User: The target is the sulfur carrier subunit of molybdopterin synthase, from an unclassified member of the Acidobacteriota; the chain shown may be one domain of it. Target sequence: MTVSVLLFARYREAAGTPSVEVEVPANATLADVWDRVRARIPSLRREERPMFSCDRAYARGDRALTGHEEIAVFPPVSGG
The binder is an antibody Fv, numbered sequentially along each chain. Starting sequences: VH: QVQLQESGAEVMKPGASVKISCKATGYIDTDYYIEWMKQRPGGGLEYIGEIYLSDGDTYYNEKFKGKATFTADTSSNTAYMQLSSLTSEDSAVYYCARSYGSLGYWGQGTTLTVSS VL: DIELTQSPATLSVTPGDSVSLSCRASQSVLDYLHWYQQKSHEPPRLLIKYASSRLSGIPSRFSGSGSGTDFTLSINSVETEDFGMYFCGQGIVDQATFGGGTKLEIK

Structure prediction before any mutation:
Amino acid sequence: MTVSVLLFARYREAAGTPSVEVEVPANATLADVWDRVRARIPSLRREERPMFSCDRAYARGDRALTGHEEIAVFPPVSGG
Amino acid sequence: QVQLQESGAEVMKPGASVKISCKATGYIDTDYYIEWMKQRPGGGLEYIGEIYLSDGDTYYNEKFKGKATFTADTSSNTAYMQLSSLTSEDSAVYYCARSYGSLGYWGQGTTLTVSS
Amino acid sequence: DIELTQSPATLSVTPGDSVSLSCRASQSVLDYLHWYQQKSHEPPRLLIKYASSRLSGIPSRFSGSGSGTDFTLSINSVETEDFGMYFCGQGIVDQATFGGGTKLEIK
Repeated sequence: MTVSVLLFARYREAAGTPSVEVEVPANATLADVWDRVRARIPSLRREERPMFSCDRAYARGDRALTGHEEIAVFPPVSGG
Repeated sequence: QVQLQESGAEVMKPGASVKISCKATGYIDTDYYIEWMKQRPGGGLEYIGEIYLSDGDTYYNEKFKGKATFTADTSSNTAYMQLSSLTSEDSAVYYCARSYGSLGYWGQGTTLTVSS
Repeated sequence: DIELTQSPATLSVTPGDSVSLSCRASQSVLDYLHWYQQKSHEPPRLLIKYASSRLSGIPSRFSGSGSGTDFTLSINSVETEDFGMYFCGQGIVDQATFGGGTKLEIK
């Protein structure tokens, strides 16, 4: 399934785009989506353990996706 | 589904170099990478580094810089790891793995024995 | 580097016993912690990803919990095929590390 991922803060700046589309298998998690984003966007490949939101609510990396969510990814906001 | 096939076991002399291959079959696209791990007998796993098959980009754990070198042949979906200046400390099983949402696909391992 | 400390080093149990394996990280990894099983002469097999997400085909007697620095793999009613080594792992890039492992062995 194809998902659209909004990028924020230094991730947006490093990627040079506010969003990216990636393909993930059925039942993929948010962390799986991030793994694909890093693979597609070389400038993000050293970024790890991002924070997520799904449909504008905070979400954990182990959350499974249906493919219809609004996904946002941003760096940890406090020491991590 | 992805399968990873590594090259066969190697017996090498100190000071030599060896090249281990990892061939990926099944669903392969340009948006993935191969990770390499070392496991000494009775020991835990050590991360060596990774290579992105789409563009050949590499990252090495600082401990293995100068020891390991990664290359890839995207036309055959094969990743390679060369280990140089072999010592007995390099005797181990070496695994390649495909990280598609964590390390879900592992090669069968390549046993390297370095002995005089 | 993030150090993962597994305990105990060895668990000797009888089939049917329930056990818990511990993995502690030297700093927070959020929920980016994975559990692997390794049987003799085999590559590691991923059981649990992202602390608690069991992979398809993994028996429901395996469960994972925790976040941040303290993580647990639980096996309810150990079966004979469960004996072997268990590793926790975290990270992908320059922070990829693994615990030293817990050996689950027959009593």
What does the binding site look like?

Advisor: It is rich in arginine. A helical stretch offers A31, D32, D35, R36, R38, A39 and R45. Beside it lie the loop residues R46, E48, R49 and P50, the strand residues M51 and F52, then Y58, R60, G61, D62 and P76. In the starting model, heavy-chain aspartates face R36 and R45, while the light chain covers R49, P50 and the R60 to D62 loop. Binder residues carry H: or L: here; target residues carry no prefix. Structures and outcomes alike are computed, not measured, so experiments could disagree.

User: Start with two light-chain mutations together, L: S to T at position 52 in CDR-L2 and L: D to N at position 94 in CDR-L3. Verdict?

Advisor: Predicted neutral, so the reference stays as it is. L:S52 hydrogen-bonds to D62, and L:T52 does so to both R60 and D62. L:D94 has a salt bridge with R46 but sits near the like-charged E48; L:N94 simply packs against both. Losing the attraction and the repulsion together may roughly cancel out.

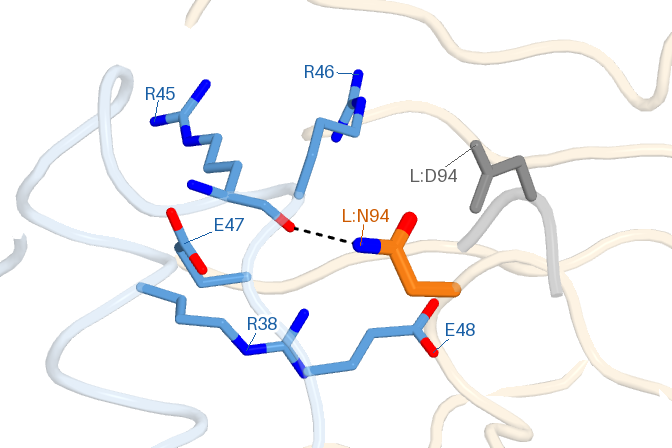
L: D to N at position 94, with the old side chain in gray, the new one in orange and target residues R38, R45, R46, E47 and E48 in blue. In every panel, a dashed line is a polar contact in that particular model; the description keeps to bonds found in a majority of the models.

User: Next, H: Y to W at position 27 in CDR-H1 with L: Y to E at position 32 in CDR-L1. Gain, loss or no change?

Advisor: A predicted loss, and a large one; the reference is kept. H:Y27 has no lasting contact with the target. L:Y32 packs on R49 and P50 and hydrogen-bonds to the backbone of P50. The variant yields no reliable pose, so its new contacts can't be read. Glutamate has no aromatic ring to lay against P50, which may matter, but the two mutations aren't separated.

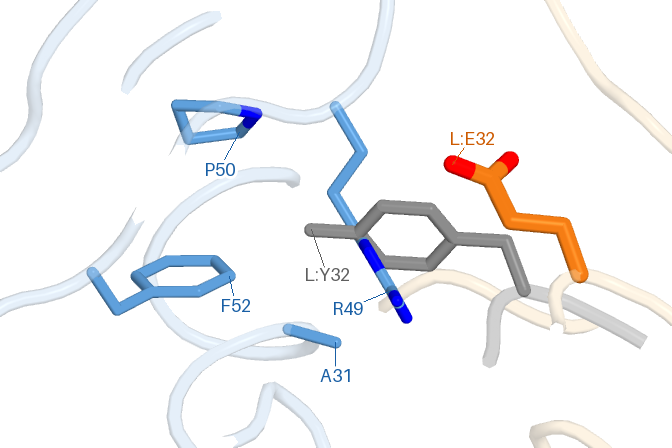
L: Y to E at position 32, near target residues A31, R49, P50 and F52.

User: Now a single mutation, L: G to S at position 91 in CDR-L3. Is this variant affinity-enhancing, affinity-reducing or neutral toward the target?

Advisor: Affinity-enhancing, by prediction, and clearly so; L:S91 joins the reference. The contacts don't fully explain it. L:G91 lies close to E48 and L:S91 close to R49, neither making much contact. The whole pose shifts: L:I92 gains a backbone-to-backbone hydrogen bond with R49 and L:D94 a salt bridge with R38, while L:D31 gives up its salt bridge with R60 and packs on it instead. H:D31 and H:Y33 lose their bonds to R40 and R38.

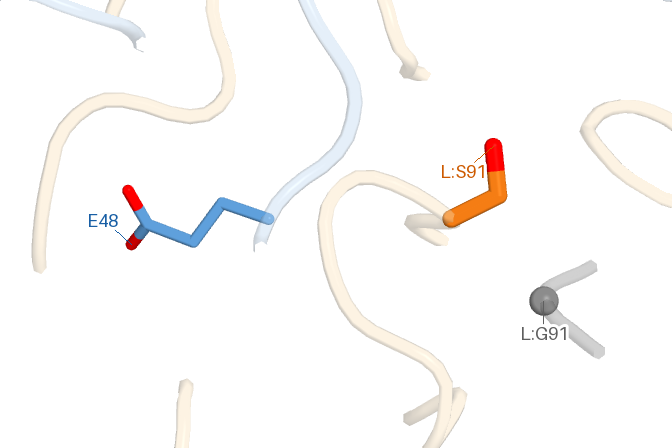
L: G to S at position 91, with target residue E48 drawn.

User: Three at once: H: D to N at position 55 in CDR-H2, H: Y to I at position 100 in CDR-H3 and L: Y to N at position 32. Might this variant be expected to bind more poorly?

Advisor: Yes, far poorer binding is predicted, and the reference holds. H:D55 forms a salt bridge with R45, H:Y100 packs on D35, and L:Y32 covers R49 and P50 while hydrogen-bonding to the P50 backbone. No trustworthy pose emerges for the variant. Asparagine can't supply the negative charge that pairs with R45, a plausible part of the loss, though any of the three could be responsible.

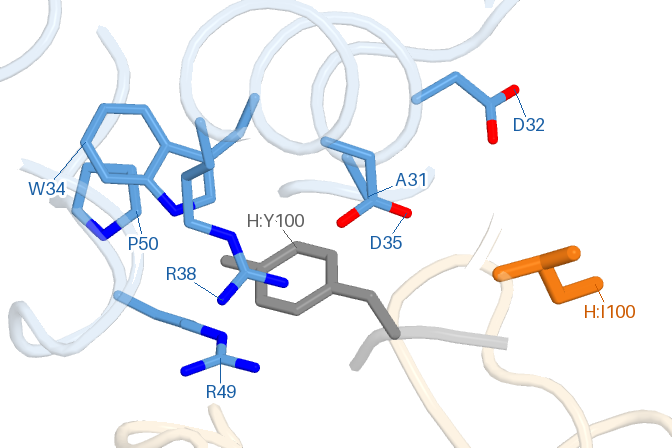
H: Y to I at position 100, laid onto the earlier design's pose, near target residues A31, D32, W34, D35, R38, R49 and P50.

User: What about L: I to F at position 92 in CDR-L3, alone? Is it likely to gain or lose affinity?

Advisor: Likely to lose affinity, heavily, according to the prediction; isoleucine stays in the reference. L:I92 packs on P76 and shares a backbone-to-backbone hydrogen bond with R49. With phenylalanine the model settles on no dependable pose, so the contacts can't say why this swap between two nonpolar side chains fails here.

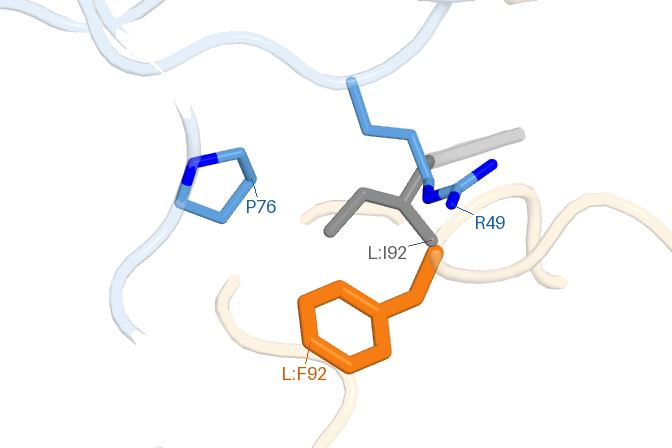
L: I to F at position 92, beside target residues R49 and P76.

User: And H: Y to W at position 52 in CDR-H2, also alone? Does it make this a better binder?

Advisor: No, a much worse one is predicted, so tyrosine stays. H:Y52 packs on A39 in the reference. The tryptophan variant gives no pose solid enough to interpret. One aromatic residue replaces another, so the lost contact alone doesn't account for the size of the drop.

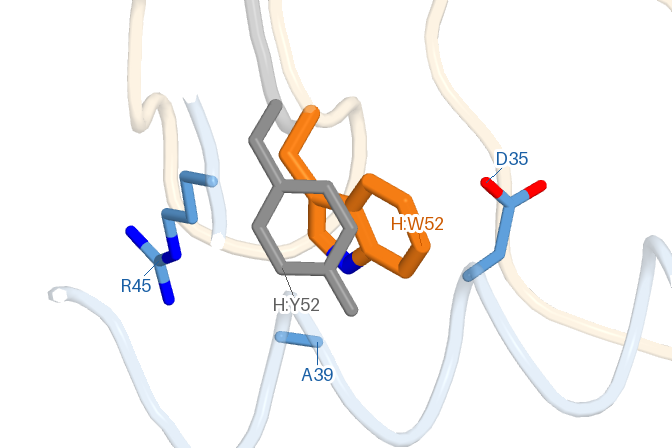
H: Y to W at position 52, laid onto the earlier design's pose, near target residues D35, A39 and R45.

User: Then L: A to I at position 51 in CDR-L2. Verdict?

Advisor: Predicted beneficial, plainly so, and L:I51 is carried forward. Neither alanine nor isoleucine touches the target, so any benefit must be indirect. Around it, the backbones of L:Y50 and L:S91 gain hydrogen bonds to R60 and R49. L:D94 now packs on R46 but loses a salt bridge with R49. Those shifts accompany the gain without proving its cause.

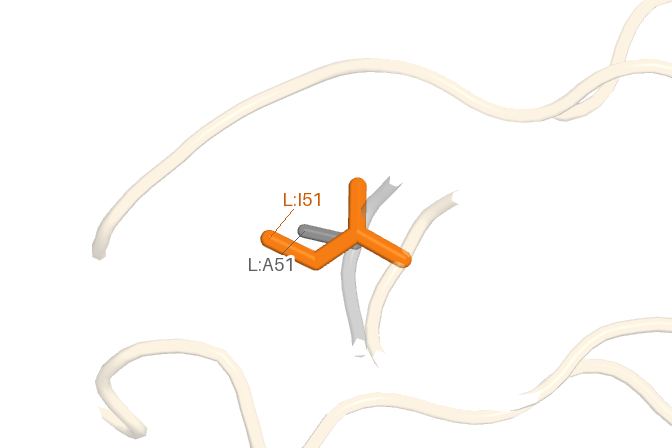
L: A to I at position 51, with no target residue close enough to be drawn.

User: Next, a heavy-chain trio: H: Y to W at position 52, H: S to Y at position 99 and H: Y to S at position 100, the last two in CDR-H3. Gain, loss or no change?

Advisor: A clear predicted gain, and all three enter the reference. H:Y52 hydrogen-bonds to R38 and packs on A39 and R45; H:W52 packs on all three. H:S99 makes no contact, whereas H:Y99 packs on R49 and hydrogen-bonds to it. H:Y100 only comes near R49, while H:S100 hydrogen-bonds to D35. H:D31 trades its salt bridge with R36 for a backbone hydrogen bond to it. The new aromatic contact with R49 probably helps, but the credit belongs to the trio. Tryptophan at 52 fares well in this company, unlike on its own in the earlier reference.

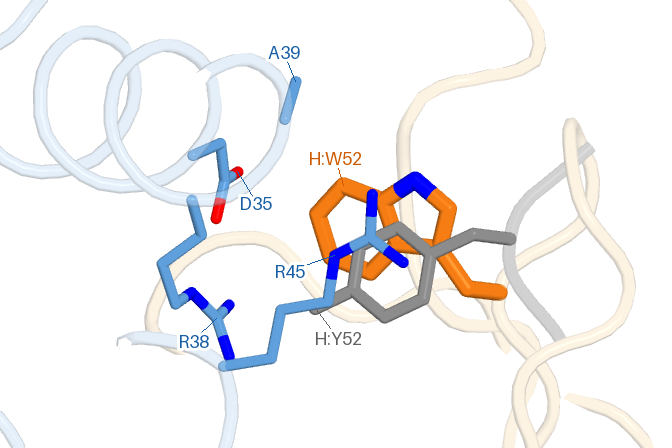
H: Y to W at position 52, near target residues D35, R38, A39 and R45.

User: Back to CDR-L3, with L: S to N at position 91 and L: D to S at position 94. Affinity-enhancing, affinity-reducing or neutral?

Advisor: Affinity-enhancing, as predicted, by a clear margin; both mutations are kept. L:S91 merely sits near R49, while L:N91 packs on it and gives it a backbone hydrogen bond. L:D94 packs on R46 and has a salt bridge with R49; L:S94 only approaches R45 and R46. H:S100 also loses its hydrogen bond to D35. The larger polar side chain at 91 may make up for the lost charge at 94, but the pair is tested only together.

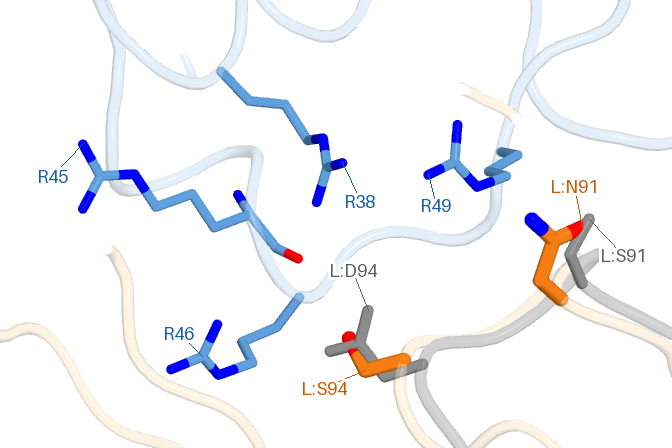
L: S to N at position 91 and L: D to S at position 94, near target residues R38, R45, R46 and R49.

User: Another trio: H: G to L at position 101 in CDR-H3, L: Y to V at position 32 and L: V to A at position 93 in CDR-L3. Might this one bind more poorly?

Advisor: Yes, much poorer binding is expected from the model, and the reference stands. L:Y32 packs on R49 and P50 and bonds to the P50 backbone; L:V32 reaches nothing. H:G101 lies near A31 and D35, and H:L101 makes no contact. L:V93 packs on E48, while L:A93 only comes close to E48 and R49. New salt bridges appear, H:E50 with R46, H:R98 with D35 and L:K49 with D62, yet the prediction still falls. Losing the tyrosine's ring and polar group is a likely contributor, not an isolated cause.

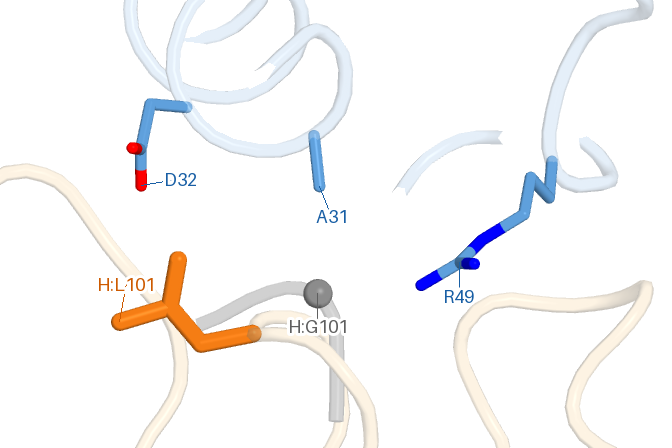
H: G to L at position 101, near target residues A31, D32 and R49.

User: Try L: I to F at position 92 again, now on the current reference. Is it likely to gain or lose affinity?

Advisor: Likely neither; affinity is predicted to hold, and isoleucine stays. L:F92 keeps the backbone-to-backbone hydrogen bond with R49 and the packing on P76, and also packs on E48 and R49. Meanwhile L:V93 stops packing on E48, and H:D31 loses its backbone hydrogen bond to R36. The same mutation fails badly in the earlier reference, so its effect seems to depend on the surrounding sequence.

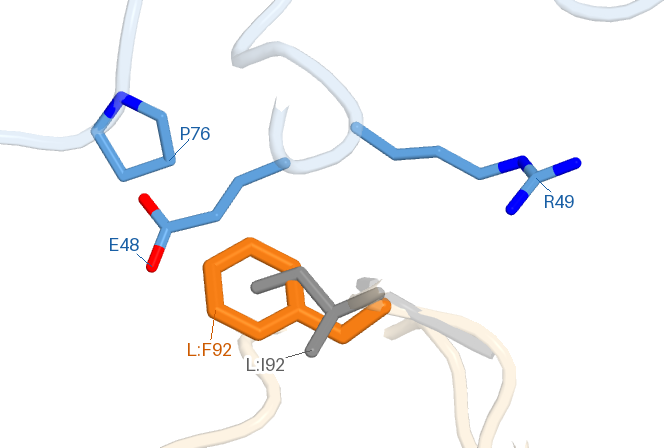
L: I to F at position 92, near target residues E48, R49 and P76.

User: Now L: L to E at position 30 in CDR-L1, with L: Y to P at position 32 and L: I to R at position 92. Does this make a better binder?

Advisor: No, a far worse one by prediction; nothing is carried forward. L:L30 packs on P76, while L:E30 only nears V77. L:Y32 loses all its contacts with R49 and P50 on becoming proline. L:R92 keeps the backbone bond with R49 and adds a salt bridge with E48 and a hydrogen bond to the V77 backbone, but drops the packing on P76. L:N91 loses its backbone bond to R49. Swapping nonpolar side chains for charged ones beside P76 probably costs something, though the trio hides each share.

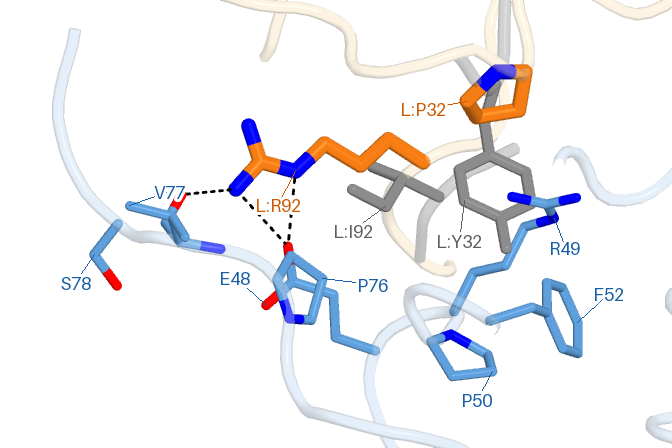
L: Y to P at position 32 and L: I to R at position 92, near target residues E48, R49, P50, F52, P76, V77 and S78.

User: Consider H: Y to H at position 59 in CDR-H2. Verdict?

Advisor: Neutral, on the prediction, so tyrosine remains. Both side chains pack on R46, and histidine is also aromatic, which may be why little changes. Nearby, the backbone of H:G101 gains a hydrogen bond to D35, and H:Y33 loses one to R46.

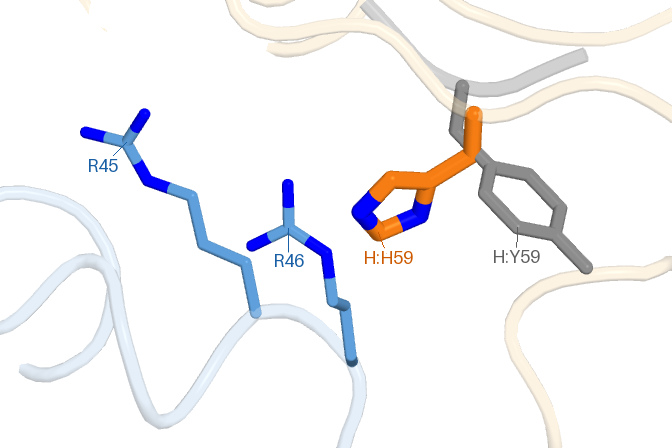
H: Y to H at position 59, near target residues R45 and R46.

User: And L: L to I at position 30? Gain, loss or no change?

Advisor: No change is predicted, and leucine stays. L:L30 packs on P76; L:I30 does the same and also touches M51. The two side chains are similar in size and both nonpolar, so an even result is unsurprising.

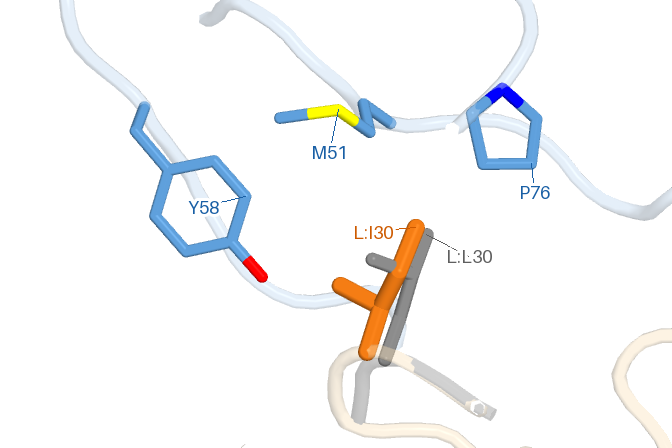
L: L to I at position 30, near target residues M51, Y58 and P76.

User: Next, H: D to E at position 31 in CDR-H1, H: Y to V at position 59 and L: I to V at position 92. Affinity-enhancing, affinity-reducing or neutral?

Advisor: Affinity-reducing, the model predicts, by a plain margin; the reference is unchanged. H:D31 has a salt bridge and a backbone hydrogen bond with R36 and packs on A39; H:E31 keeps only the packing. H:V59 still packs on R46. L:V92 keeps its backbone bond with R49, but the smaller side chain no longer packs on P76. H:Y33 also loses its hydrogen bond to R46. The lost charge pairing with R36 may contribute, but no single mutation can be blamed.

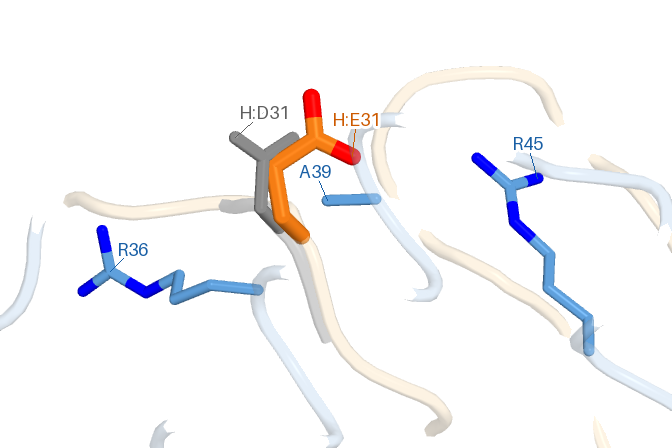
H: D to E at position 31, near target residues R36, A39 and R45.

User: How about H: Y to D at position 59, H: G to E at position 101 and L: D to Y at position 31 in CDR-L1? Might this variant bind more poorly?

Advisor: No; similar binding is predicted, and the reference stays. H:D59 packs on R46 as tyrosine does and adds a salt bridge. H:G101 lies near A31 and D35, H:E101 near T29 and D32. L:D31 hydrogen-bonds to Y58 and packs on R60; L:Y31 packs on both and bonds to the G61 backbone. H:Y33 switches its hydrogen bond from R46 to R38, and H:D31 loses its backbone bond to R36. The new charge pairing may be offset by glutamate's approach to the acidic D32.

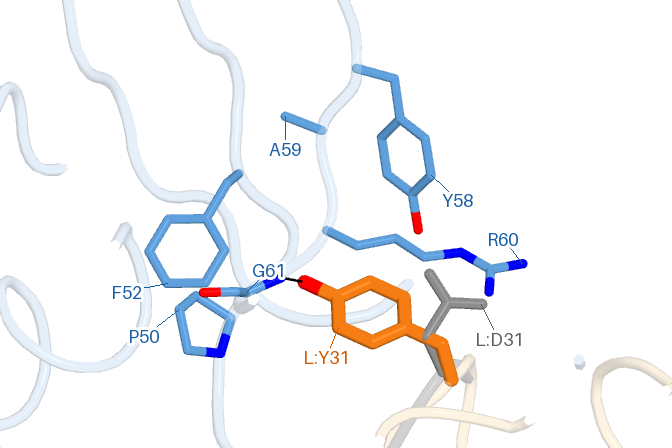
L: D to Y at position 31, near target residues P50, F52, Y58, A59, R60 and G61.

User: Then L: S to R at position 28 in CDR-L1. Is it likely to gain or lose affinity?

Advisor: Likely neither; the predicted affinity holds, and serine stays. L:S28 has no contact, whereas L:R28 forms a salt bridge with E48. H:E50 also gains one with R46. Against that, H:D31 loses its backbone hydrogen bond to R36 and H:Y33 its bond to R46, which may balance the new charge pairs.

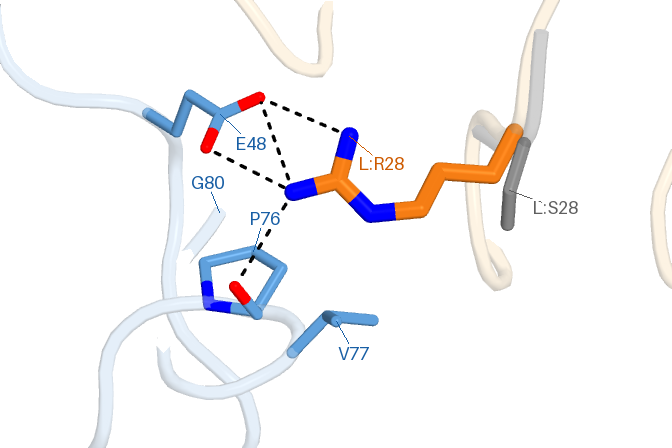
L: S to R at position 28, near target residues E48, P76, V77 and G80.

User: Finally, L: I to F at position 92 with L: V to T at position 93. Does this pair make a better binder?

Advisor: No, it's no different by prediction, and neither mutation is adopted. L:F92 packs on E48, R49 and P76 and keeps the backbone bond with R49. L:V93 packs on E48, but L:T93 only comes near it. L:S94 now packs on R46, while H:D31 loses its backbone bond to R36. Added contact at 92 may simply offset what is lost elsewhere.

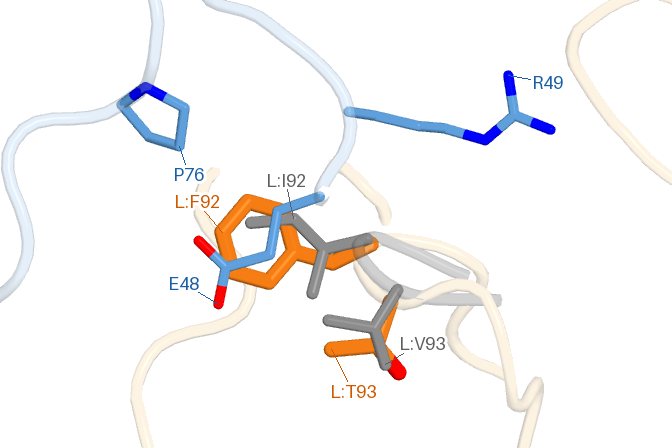
L: I to F at position 92 and L: V to T at position 93, near target residues E48, R49 and P76.

User: So which design is the overall best?

Advisor: The one carrying H:W52, H:Y99, H:S100, L:I51, L:N91 and L:S94, predicted to bind far better than the start. Final sequences: VH: QVQLQESGAEVMKPGASVKISCKATGYIDTDYYIEWMKQRPGGGLEYIGEIWLSDGDTYYNEKFKGKATFTADTSSNTAYMQLSSLTSEDSAVYYCARYSGSLGYWGQGTTLTVSS VL: DIELTQSPATLSVTPGDSVSLSCRASQSVLDYLHWYQQKSHEPPRLLIKYISSRLSGIPSRFSGSGSGTDFTLSINSVETEDFGMYFCGQNIVSQATFGGGTKLEIK

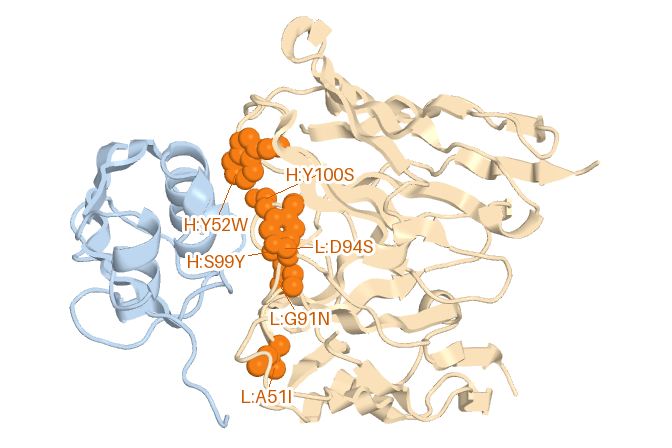
The whole final complex, with the target in pale blue, the binder in pale orange and the side chains that differ from the start as orange spheres.

User: What does this target want from a binder?

Advisor: The predictions favor acidic side chains in the heavy chain facing the arginines: H:D29 and H:D31 toward R36, H:D55 and H:D57 toward R45 and R46. Changes at 31 and 55 appear only in losing combinations, so their own weight is uncertain, and 29 and 57 are untested. Aromatic residues suit H:52 and H:99, against A39, R45 and R49, though tryptophan at 52 wins only alongside its CDR-H3 partners. H:59 is tolerant: histidine alone, or aspartate in a mixed variant, holds level.

In the light chain, L:Y32 looks most worth keeping. Glutamate, asparagine, valine and proline there all come with large predicted losses, though always beside other mutations. Positions 30 and 92 favor nonpolar side chains near P76; isoleucine is fine at 30, and phenylalanine at 92 depends on context. At 91, serine beats glycine on its own, and asparagine does well when paired with serine at 94. That pair also shows that an acid at 94 isn't essential.

What to avoid is giving up the L:Y32 contacts, putting charge beside P76, or assuming that one more salt bridge must help: L:R28 gains one with E48 and the prediction doesn't move. L:I51 teaches the reverse, since a residue that never touches the target can still improve the prediction.